# Antibody Fv design against a bacterial HPr family phosphocarrier protein

Target, HPr family phosphocarrier protein: MIERKMTVKSLAGLHMRPAGELCKKAQKFESRIIFRFRDKEFNAKSLLSILSACVQQEDEIVLVCAGVDEQEAAEHIAAFIETAV

Starting Fv, numbered sequentially along each chain: VH: QVQLQQSGPRLVRPSQTLSLTCAISGDSVSTEYVWWSWIRQSPSRGLEWLGRTFLQLEGANDYAVSVKSRITVNPDTSRNQFTLQLNSVTPEDTALYYCARSESNKNKSSNNHLDYWGQGTLVTVSS VL: QSALTQPASVSGSPGQSITISCTGTSSGVGYFDRLNWYQQHPDKAPKVLLYEVSKRPSGVSSRFSGSKSGNTASLTISGLQAEDQADYHCSSLVRREGLVFGGGTKLTVL

Structure prediction before any mutation:
């Protein structure tokens, strides 16, 4: 299992286009992919779950990936989240 | 010392469900950073990993592509055990079945070795 | 067919060194950092011998060593002993397949 604390650098946080992009990227992996924010867990493979978290730019989250491709998933998702777009 | 004790039927008829149980002592099925696996061995295919479960993160199960449509691995915290269910068995599912444990590294996916194994259960699928 | 290929058998005399190979056929080079070796005596469950290519668990003799080069991992047994006669299996995570075992190698001590 990979647990990785990170700061969201996207200008829109995890809303609108960044939320859709995160969801699409996460769905390509076999691993279970969630993030923790304010003591709650959110499914990175569910657009509605991502949007419900209301994550803003510069918020801290903990990415959690578990499965056969967990390392690859963590690297790709983290590169997306930590990039200011 | 971690010990894995297997139980279940040794003969199953074709089209039925194969069900095996692995009881854990010296550890907990809910232990953090631990996967619980099923493996089988036959003369024709050698060792074959079937699937695993990870209780620390709900819904974190991995299944081998060859059995993904037929397999379920279920943890049971109240009995400190986990089970294999393999549906719609054929004679090709005849094998020696093992349960096993592996640790997951918190910060990298480098720890996939099976450090504790059950004693094995020979399951024959025959009419 | 397995994504990890091993020779079917190898043999050696007591005191010699032998090497067993494990070659990846479908995984990228990067996943061989996760390759493990198991020893299996007749009628017994496999026992982890090496993990992460070359790391030995507590209680495993230093006669067992591991290395890799490209897509090939190697298990070397030095000072071969009669009790080393067993089956040896490599295993790794393979992309899109999950945890995979090699076909196994029967070691005969002559």
């Amino acid at each position: 299992m990979i647990e990785r604390k990170m700061t969201v650098k996207s200008l829109a946080g995890l809303h609108m286009r960044p939320a859709g992009e995160l969801c699409k990227k996460a769905q390509k992996f076999e691993s279970r992919i969630i993030f923790r924010f304010r003591d709650k867990e959110f499914n990175a493979k569910s657009l509605l779950s991502i949007l419900s978290a209301c994550v803003q730019q510069e918020d801290e989250i903990v990415l959690v990936c578990a499965g056969v491709d967990e390392q690859e998933a963590a690297e790709h998702i983290a590169a997306f989240i930590e990039t200011a777009v | 010392q971690v010990q894995l004790q297997q139980s279940g039927p040794r003969l199953v008829r074709p089209s039925q469900t194969l069900s095996l149980t692995c009881a854990i002592s010296g550890d907990s099925v809910s232990t953090e950073y631990v996967w619980w696996s099923w493996i089988r061995q036959s003369p024709s295919r050698g060792l074959e990993w079937l699937g695993r479960t990870f209780l620390q993160l709900e819904g974190a199960n991995d299944y081998a592509v060859s059995v993904k449509s037929r397999i379920t691995v279920n943890p049971d915290t109240s009995r400190n055990q986990f089970t294999l269910q393999l549906n719609s068995v054929t004679p090709e599912d005849t094998a020696l079945y093992y349960c096993a444990r592996s640790e997951s590294n918190k910060n990298k996916s480098s720890n996939n070795h099976l450090d504790y194994w059950g004693q094995g259960t020979l399951v024959t699928v025959s009419s | 067919q397995s994504a990890l290929t091993q020779p079917a058998s190898v043999s050696g005399s007591p005191g010699q060194s032998i090497t067993i190979s494990c070659t990846g056929t479908s995984s990228g080079v990067g996943y061989f950092d996760r390759l493990n070796w198991y020893q299996q005596h007749p009628d017994k469950a496999p026992k982890v011998l090496l993990y992460e290519v070359s790391k030995r668990p507590s209680g495993v003799s230093s006669r067992f060593s591991g290395s890799k080069s490209g897509n090939t991992a190697s298990l070397t047994i030095s000072g071969l002993q009669a009790e080393d006669q067993a089956d040896y299996h490599c295993s790794s995570l393979v992309r899109r397949e999950g945890l995979v075992f090699g076909g196994g190698t029967k070691l005969t001590v002559l």

Nothing here was measured experimentally; all structures and binding effects are computational predictions.

1. Phenylalanine in place of VH Arg52, glutamate in place of VH Ser104 and arginine in place of VH Ser109 came out far behind the starting template in the prediction. Ser104 had hydrogen-bonded to the backbone of target Met1, while the other two only grazed the target. A longer side chain may not fit at 104, but the variant had no reliable bound structure to show this.

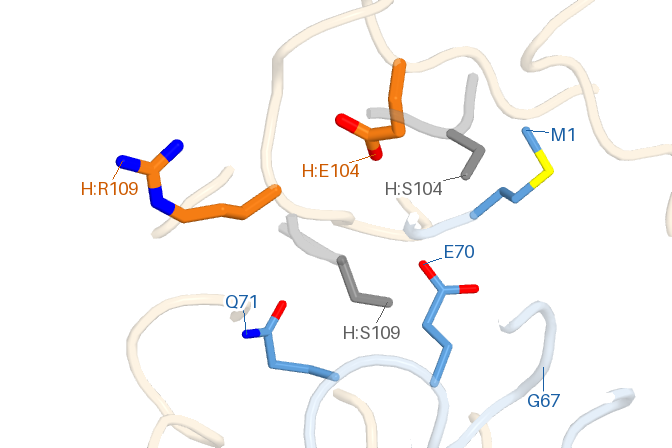
VH Ser109 to arginine and Ser104 to glutamate, overlaid near target Met1, Gly67, Glu70 and Gln71, with old side chains gray, new ones orange and the target blue. Throughout, dashed lines are the polar contacts of just the one model drawn; the text goes by what most predictions agree on, which may be fewer bonds.

2. With phenylalanine in place of VH Gln56, arginine in place of VH Ser104 and isoleucine in place of VL Gly98, predicted affinity decreased sharply. Gln56 and Ser104 had both engaged target Met1, and Gly98 had brushed target Val68. Added bulk could have crowded either patch, though the variant's placement was uncertain.

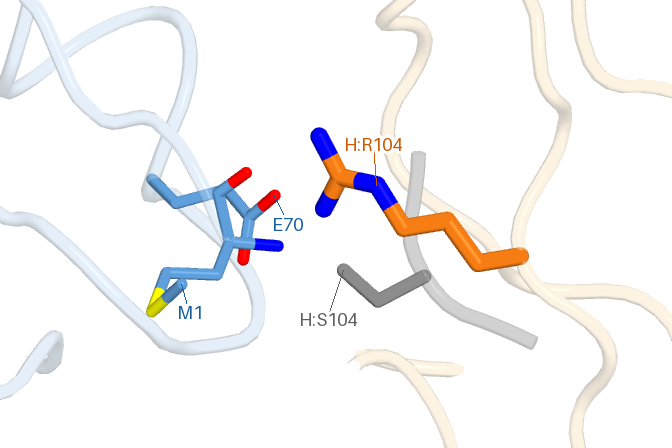
VH Ser104 to arginine, overlaid near target Met1 and Glu70.

3. In VH, asparagine in place of Arg52, arginine in place of Glu58, methionine in place of Lys106 and valine in place of Asn107 were expected to hurt badly. No dependable complex emerged. Methionine could not keep Lys106's salt bridge to target Glu3, and arginine at 58 may have been repelled by target Arg32, to which that position's backbone had hydrogen-bonded.

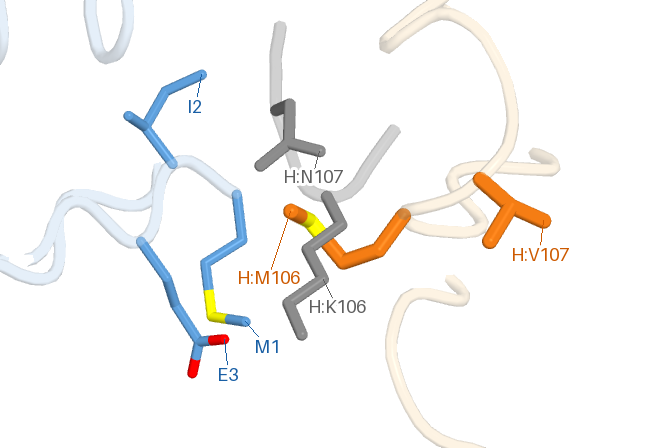
VH Lys106 to methionine and Asn107 to valine, overlaid near target Met1, Ile2 and Glu3.

4. This variant had histidine in place of VH Gly59, tyrosine in place of VH Ser104, aspartate in place of VH Ser109 and valine in place of VL Leu93. It fell far behind in the prediction, with no clear binding mode. Possible causes included disturbing Ser104's hydrogen bond to target Met1 and shortening the side chain that had rested on target Val68, Leu93.

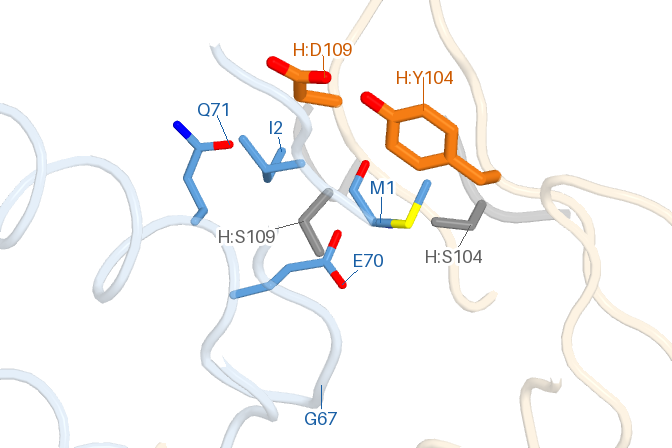
VH Ser109 to aspartate and Ser104 to tyrosine, overlaid near target Met1, Ile2, Glu70 and Gln71.

5. Tryptophan in place of VH Asn105 decreased predicted affinity. The asparagine had only skimmed target Met1, and the variant could not be placed reliably, so the contacts did not explain the loss.

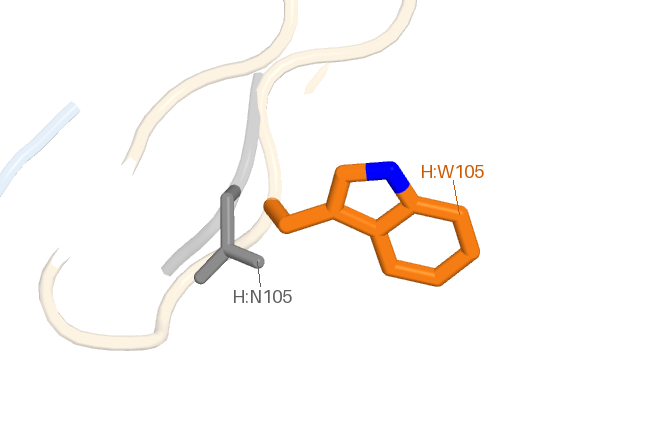
VH Asn105 to tryptophan, overlaid, with no target residue near enough to draw.

6. Asparagine in place of VH Gln56 was expected to hurt greatly. Glutamine had packed against target Met1, whereas the variant had no convincing bound structure. Asparagine keeps the amide but is one methylene shorter, which suggests that reach and shape mattered here.

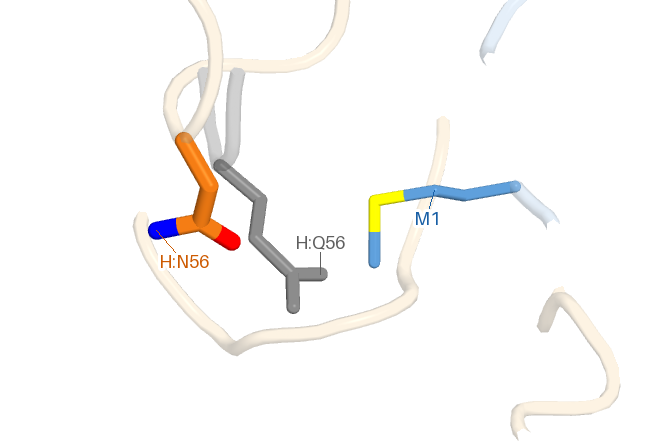
VH Gln56 to asparagine, beside target Met1.

7. Arginine in place of VL Tyr31 increased predicted affinity, and this variant became the template. Tyrosine had scarcely reached target Glu72, while arginine formed a salt bridge with target Glu75. Nearby, VL Phe32 gained packing against target Gln71 and Glu72, and VL Arg34 a hydrogen bond to that glutamine, although VH Lys68 lost its salt bridge to target Glu30. A long, positive side chain probably helped seat the loop on this acidic helix.

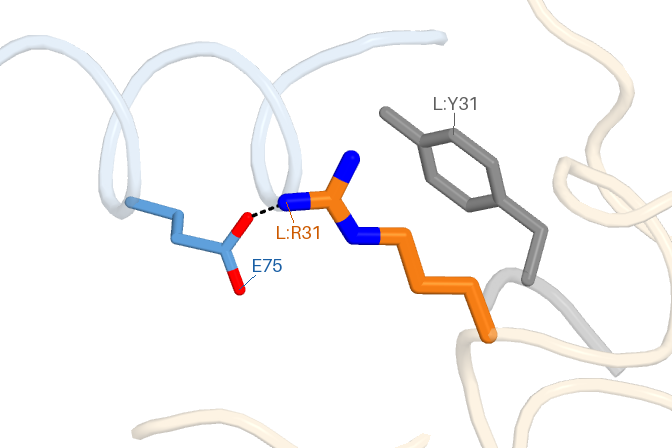
VL Tyr31 to arginine, overlaid near target Glu75.

8. Tyrosine in place of VH Gln56, glycine in place of VH Asn107 and leucine in place of VL Phe32 came out far behind in the prediction. Both VH residues had touched the target only lightly in this template, but Phe32 had lain against target Gln71 and Glu72. Losing that ring or altering the sensitive position 56 could have been responsible; the new geometry was unresolved.

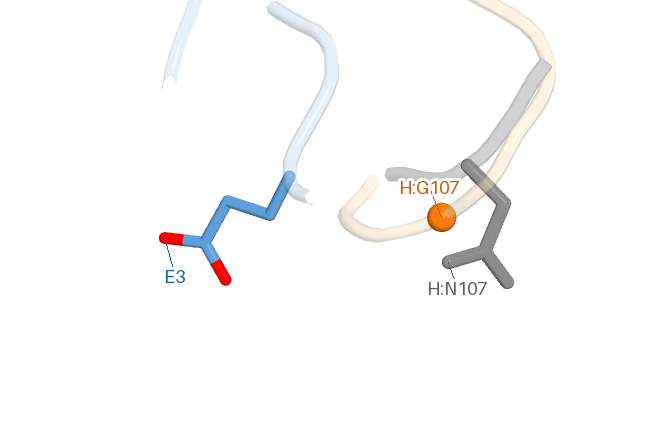
VH Asn107 to glycine, beside target Glu3.

9. The next variant carried histidine in place of VH Tyr33, arginine in place of VH Lys108, tyrosine in place of VL Arg34 and phenylalanine in place of VL Leu99. Predicted affinity decreased steeply, and no trustworthy complex resulted. Tyr33 had covered target Met1 and Glu3, while Arg34 had hydrogen-bonded to target Gln71 and paired with Glu72. Removing its charge beside the acidic helix was one plausible cost.

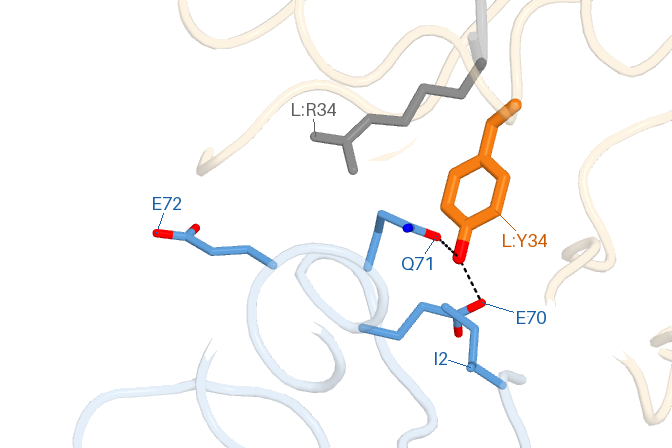
VL Arg34 to tyrosine, beside target Ile2, Glu70, Gln71 and Glu72.

10. In VH, leucine in place of Tyr33, alanine in place of Leu57, tryptophan in place of Lys106 and aspartate in place of Lys108 were expected to hurt severely. Tyr33 and Leu57 had packed against target Met1, and Tyr33 and Lys106 against target Glu3. Smaller residues at 33 and 57 may have left the methionine poorly covered, but the new contacts could not be established.

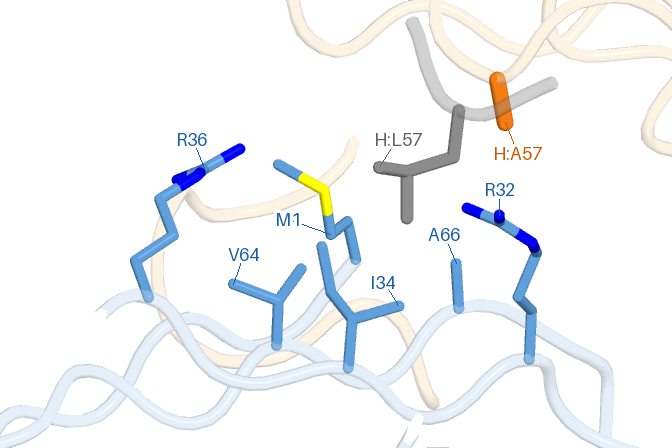
VH Leu57 to alanine, overlaid near target Met1, Arg32, Ile34 and Val64.

11. Serine in place of VH Glu32, glycine in place of VH Asn107 and aspartate in place of VL Gly28 came out ahead in the prediction, and all entered the template. Where asparagine had made only glancing contact, Gly107 formed a backbone-to-backbone hydrogen bond with target Glu3, perhaps because glycine let the loop settle against the strand. The other two positions had no steady target contact before or after, though they may have contributed indirectly. Elsewhere, the VH Gly59 backbone gained a hydrogen bond to target Arg32, and VL Arg95 gained packing and a salt bridge with target Asp69.

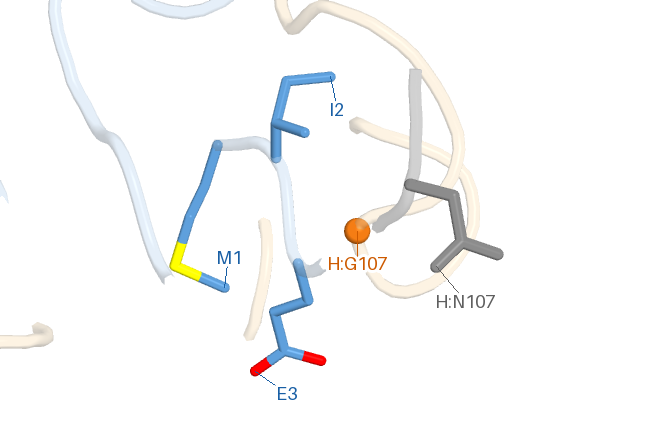
VH Asn107 to glycine, overlaid near target Met1, Ile2 and Glu3.

12. With tryptophan in place of VH Ala60, aspartate in place of VL Phe32 and methionine in place of VL Arg95, predicted affinity decreased greatly. The binding mode became uncertain. Methionine could not preserve Arg95's salt bridge to target Asp69, and aspartate put a negative charge where Phe32 had met target Glu72 and Glu75. Both seemed poorly matched to this acidic surface.

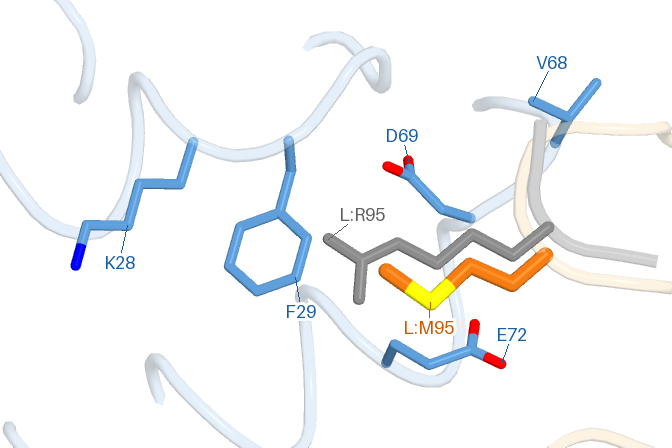
VL Arg95 to methionine, beside target Phe29, Asp69 and Glu72.

13. Phenylalanine in place of VH Gln56, asparagine in place of VH Gly107, tyrosine in place of VL Arg31 and leucine in place of VL Phe32 left the variant far behind in the prediction. It had no well-defined position on the target. Giving up Arg31's salt bridge to target Glu75 probably contributed, as may the loss of the neighbouring Phe32 ring.

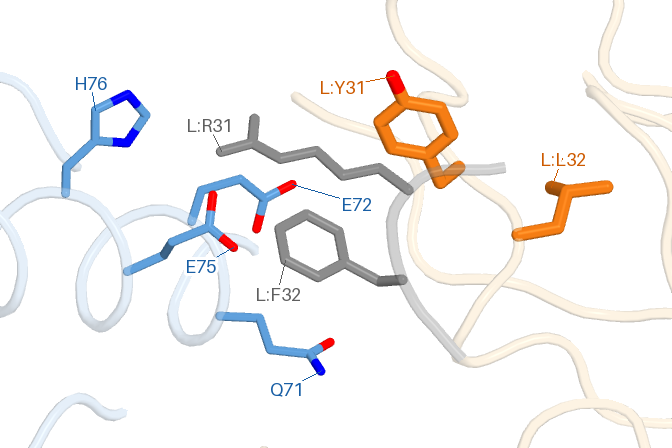
VL Phe32 to leucine and Arg31 to tyrosine, overlaid near target Gln71, Glu72 and Glu75.

14. Asparagine in place of VH Gly107, leucine in place of VL Phe32 and isoleucine in place of VL Leu99 were expected to hurt substantially. Asn107 still hydrogen-bonded to the target backbone at Met1 and Glu3, and position 99 made no steady contact either way. Leu32, however, lost the ring's packing against target Gln71, Glu72 and Glu75, suggesting that leucine could not replace a broad aromatic face. Other contacts also shifted, including loss of the salt bridge from VH Glu58 to target Arg32, so the cause was not isolated.

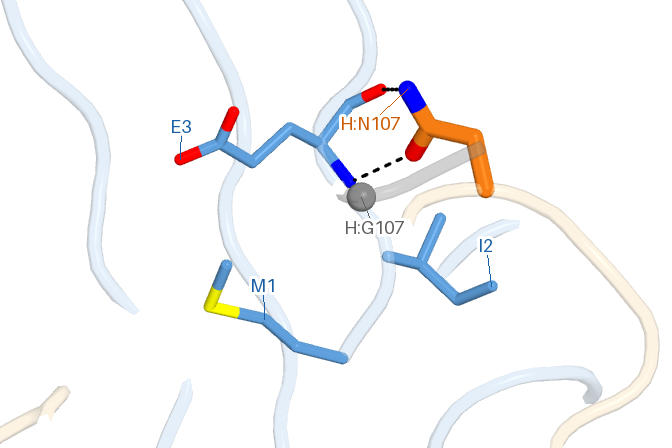
VH Gly107 to asparagine, beside target Met1, Ile2 and Glu3.

15. This variant combined asparagine in place of VH Tyr33, tyrosine in place of VH Gly59 and leucine in place of VL Phe32. Predicted affinity decreased sharply, without a credible bound structure. The mutations removed aromatic rings from both the target's Met1–Glu3 patch and its helix, and tyrosine may have disturbed the Gly59 backbone's bond to target Arg32.

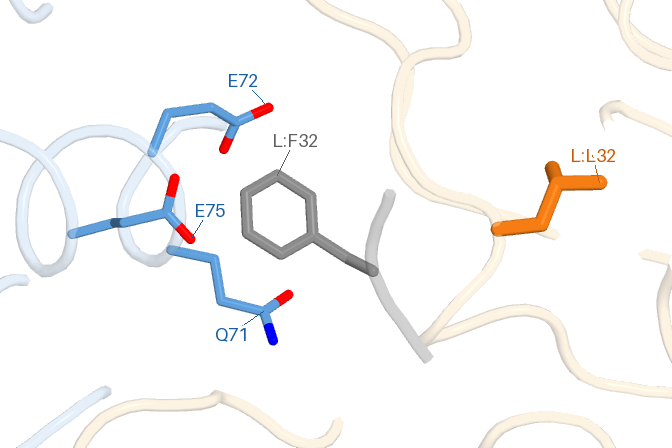
VL Phe32 to leucine, overlaid near target Gln71, Glu72 and Glu75.

16. Glutamate in place of VH Gly59, aspartate in place of VH Asn111 and proline in place of VL Phe32 came out far behind in the prediction. Asn111 had made no steady contact, and the variant's own contacts were indeterminate. Proline removed the ring lying on the target helix and may have bent the loop, while position 59 may have needed glycine's flexibility to meet target Arg32.

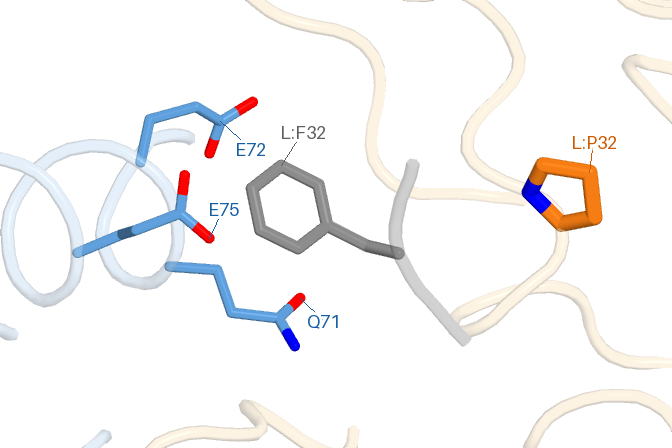
VL Phe32 to proline, overlaid near target Gln71, Glu72 and Glu75.

17. Leucine in place of VH Phe54 left predicted affinity about level, and the template was unchanged. Leucine kept the packing against target Met1 but not Ala66, while VH Gln56 regained packing on that methionine. A smaller hydrophobic side chain apparently sufficed here.

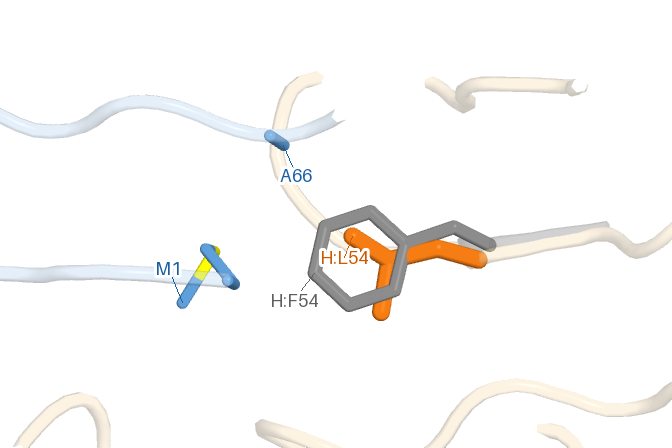
VH Phe54 to leucine, beside target Met1 and Ala66.

18. In VH, leucine in place of Phe54, valine in place of Glu58, serine in place of Asn111 and phenylalanine in place of Leu114 were expected to help, and all were kept. Leu54 still met target Met1, position 58 traded its salt bridge with target Arg32 for a backbone hydrogen bond, and positions 111 and 114 remained without steady contact. VH Arg52 gained a salt bridge to target Glu70 and VH Gln56 packed against target Met1, while VH Trp35 lost contact with target Gly67 and VH Leu57 with target Arg32. Since Leu54 alone had been neutral, the gain presumably required at least one of the other mutations.

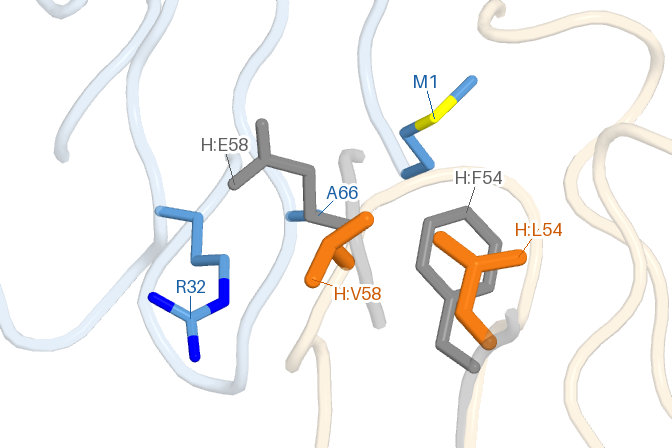
VH Phe54 to leucine and Glu58 to valine, beside target Met1, Arg32 and Ala66.

Variant 18, which also carried the mutations of variants 7 and 11, was the best overall. It came out far ahead of the start in the prediction, with a confidently modelled interface.

Final Fv: VH: QVQLQQSGPRLVRPSQTLSLTCAISGDSVSTSYVWWSWIRQSPSRGLEWLGRTLLQLVGANDYAVSVKSRITVNPDTSRNQFTLQLNSVTPEDTALYYCARSESNKGKSSSNHFDYWGQGTLVTVSS VL: QSALTQPASVSGSPGQSITISCTGTSSDVGRFDRLNWYQQHPDKAPKVLLYEVSKRPSGVSSRFSGSKSGNTASLTISGLQAEDQADYHCSSLVRREGLVFGGGTKLTVL

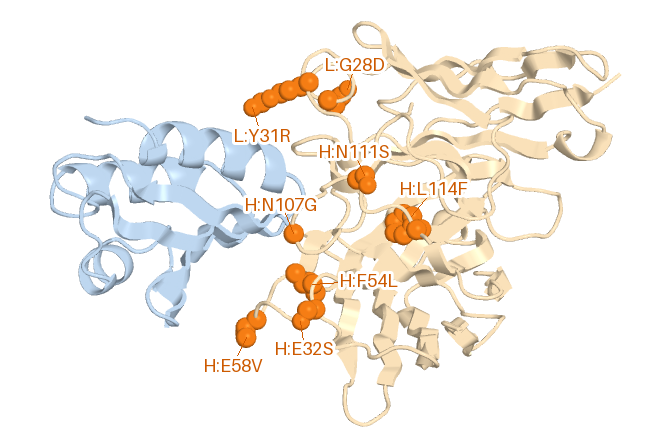
The final complex, with the target pale blue, the binder pale orange and side chains that differ from the start as orange spheres.

Along the target's acidic loop and helix, the predictions favor positive side chains: VL Arg31 at Glu75, VL Arg34 at Glu72, VL Arg95 against Asp69 and VH Arg52 at Glu70. Only Arg31's predicted benefit was isolated. Beside these, they favor an aromatic ring at VL 32 lying across the helix, with VL Leu93 and VH Asp62 against target Val68.

Around target Met1, they favor close packing from VH Tyr33, Gln56, Leu57 and a hydrophobic residue at 54, plus a small hydrogen-bonding serine at VH 104. Backbone hydrogen bonds reach target Glu3 from VH Gly107 and target Arg32 from VH Val58 and Gly59. VH Trp35 covers target Ala66, and VH Ser110 hydrogen-bonds to target Glu70.

The clearest mutations to avoid are shortening VH Gln56 to asparagine and putting tryptophan at VH 105, each predicted to hurt alone. Enlarging VH Ser104 or Gly59, replacing VH Tyr33 or VL Phe32, and removing the interface arginines were also disfavored, though only in combination with other mutations.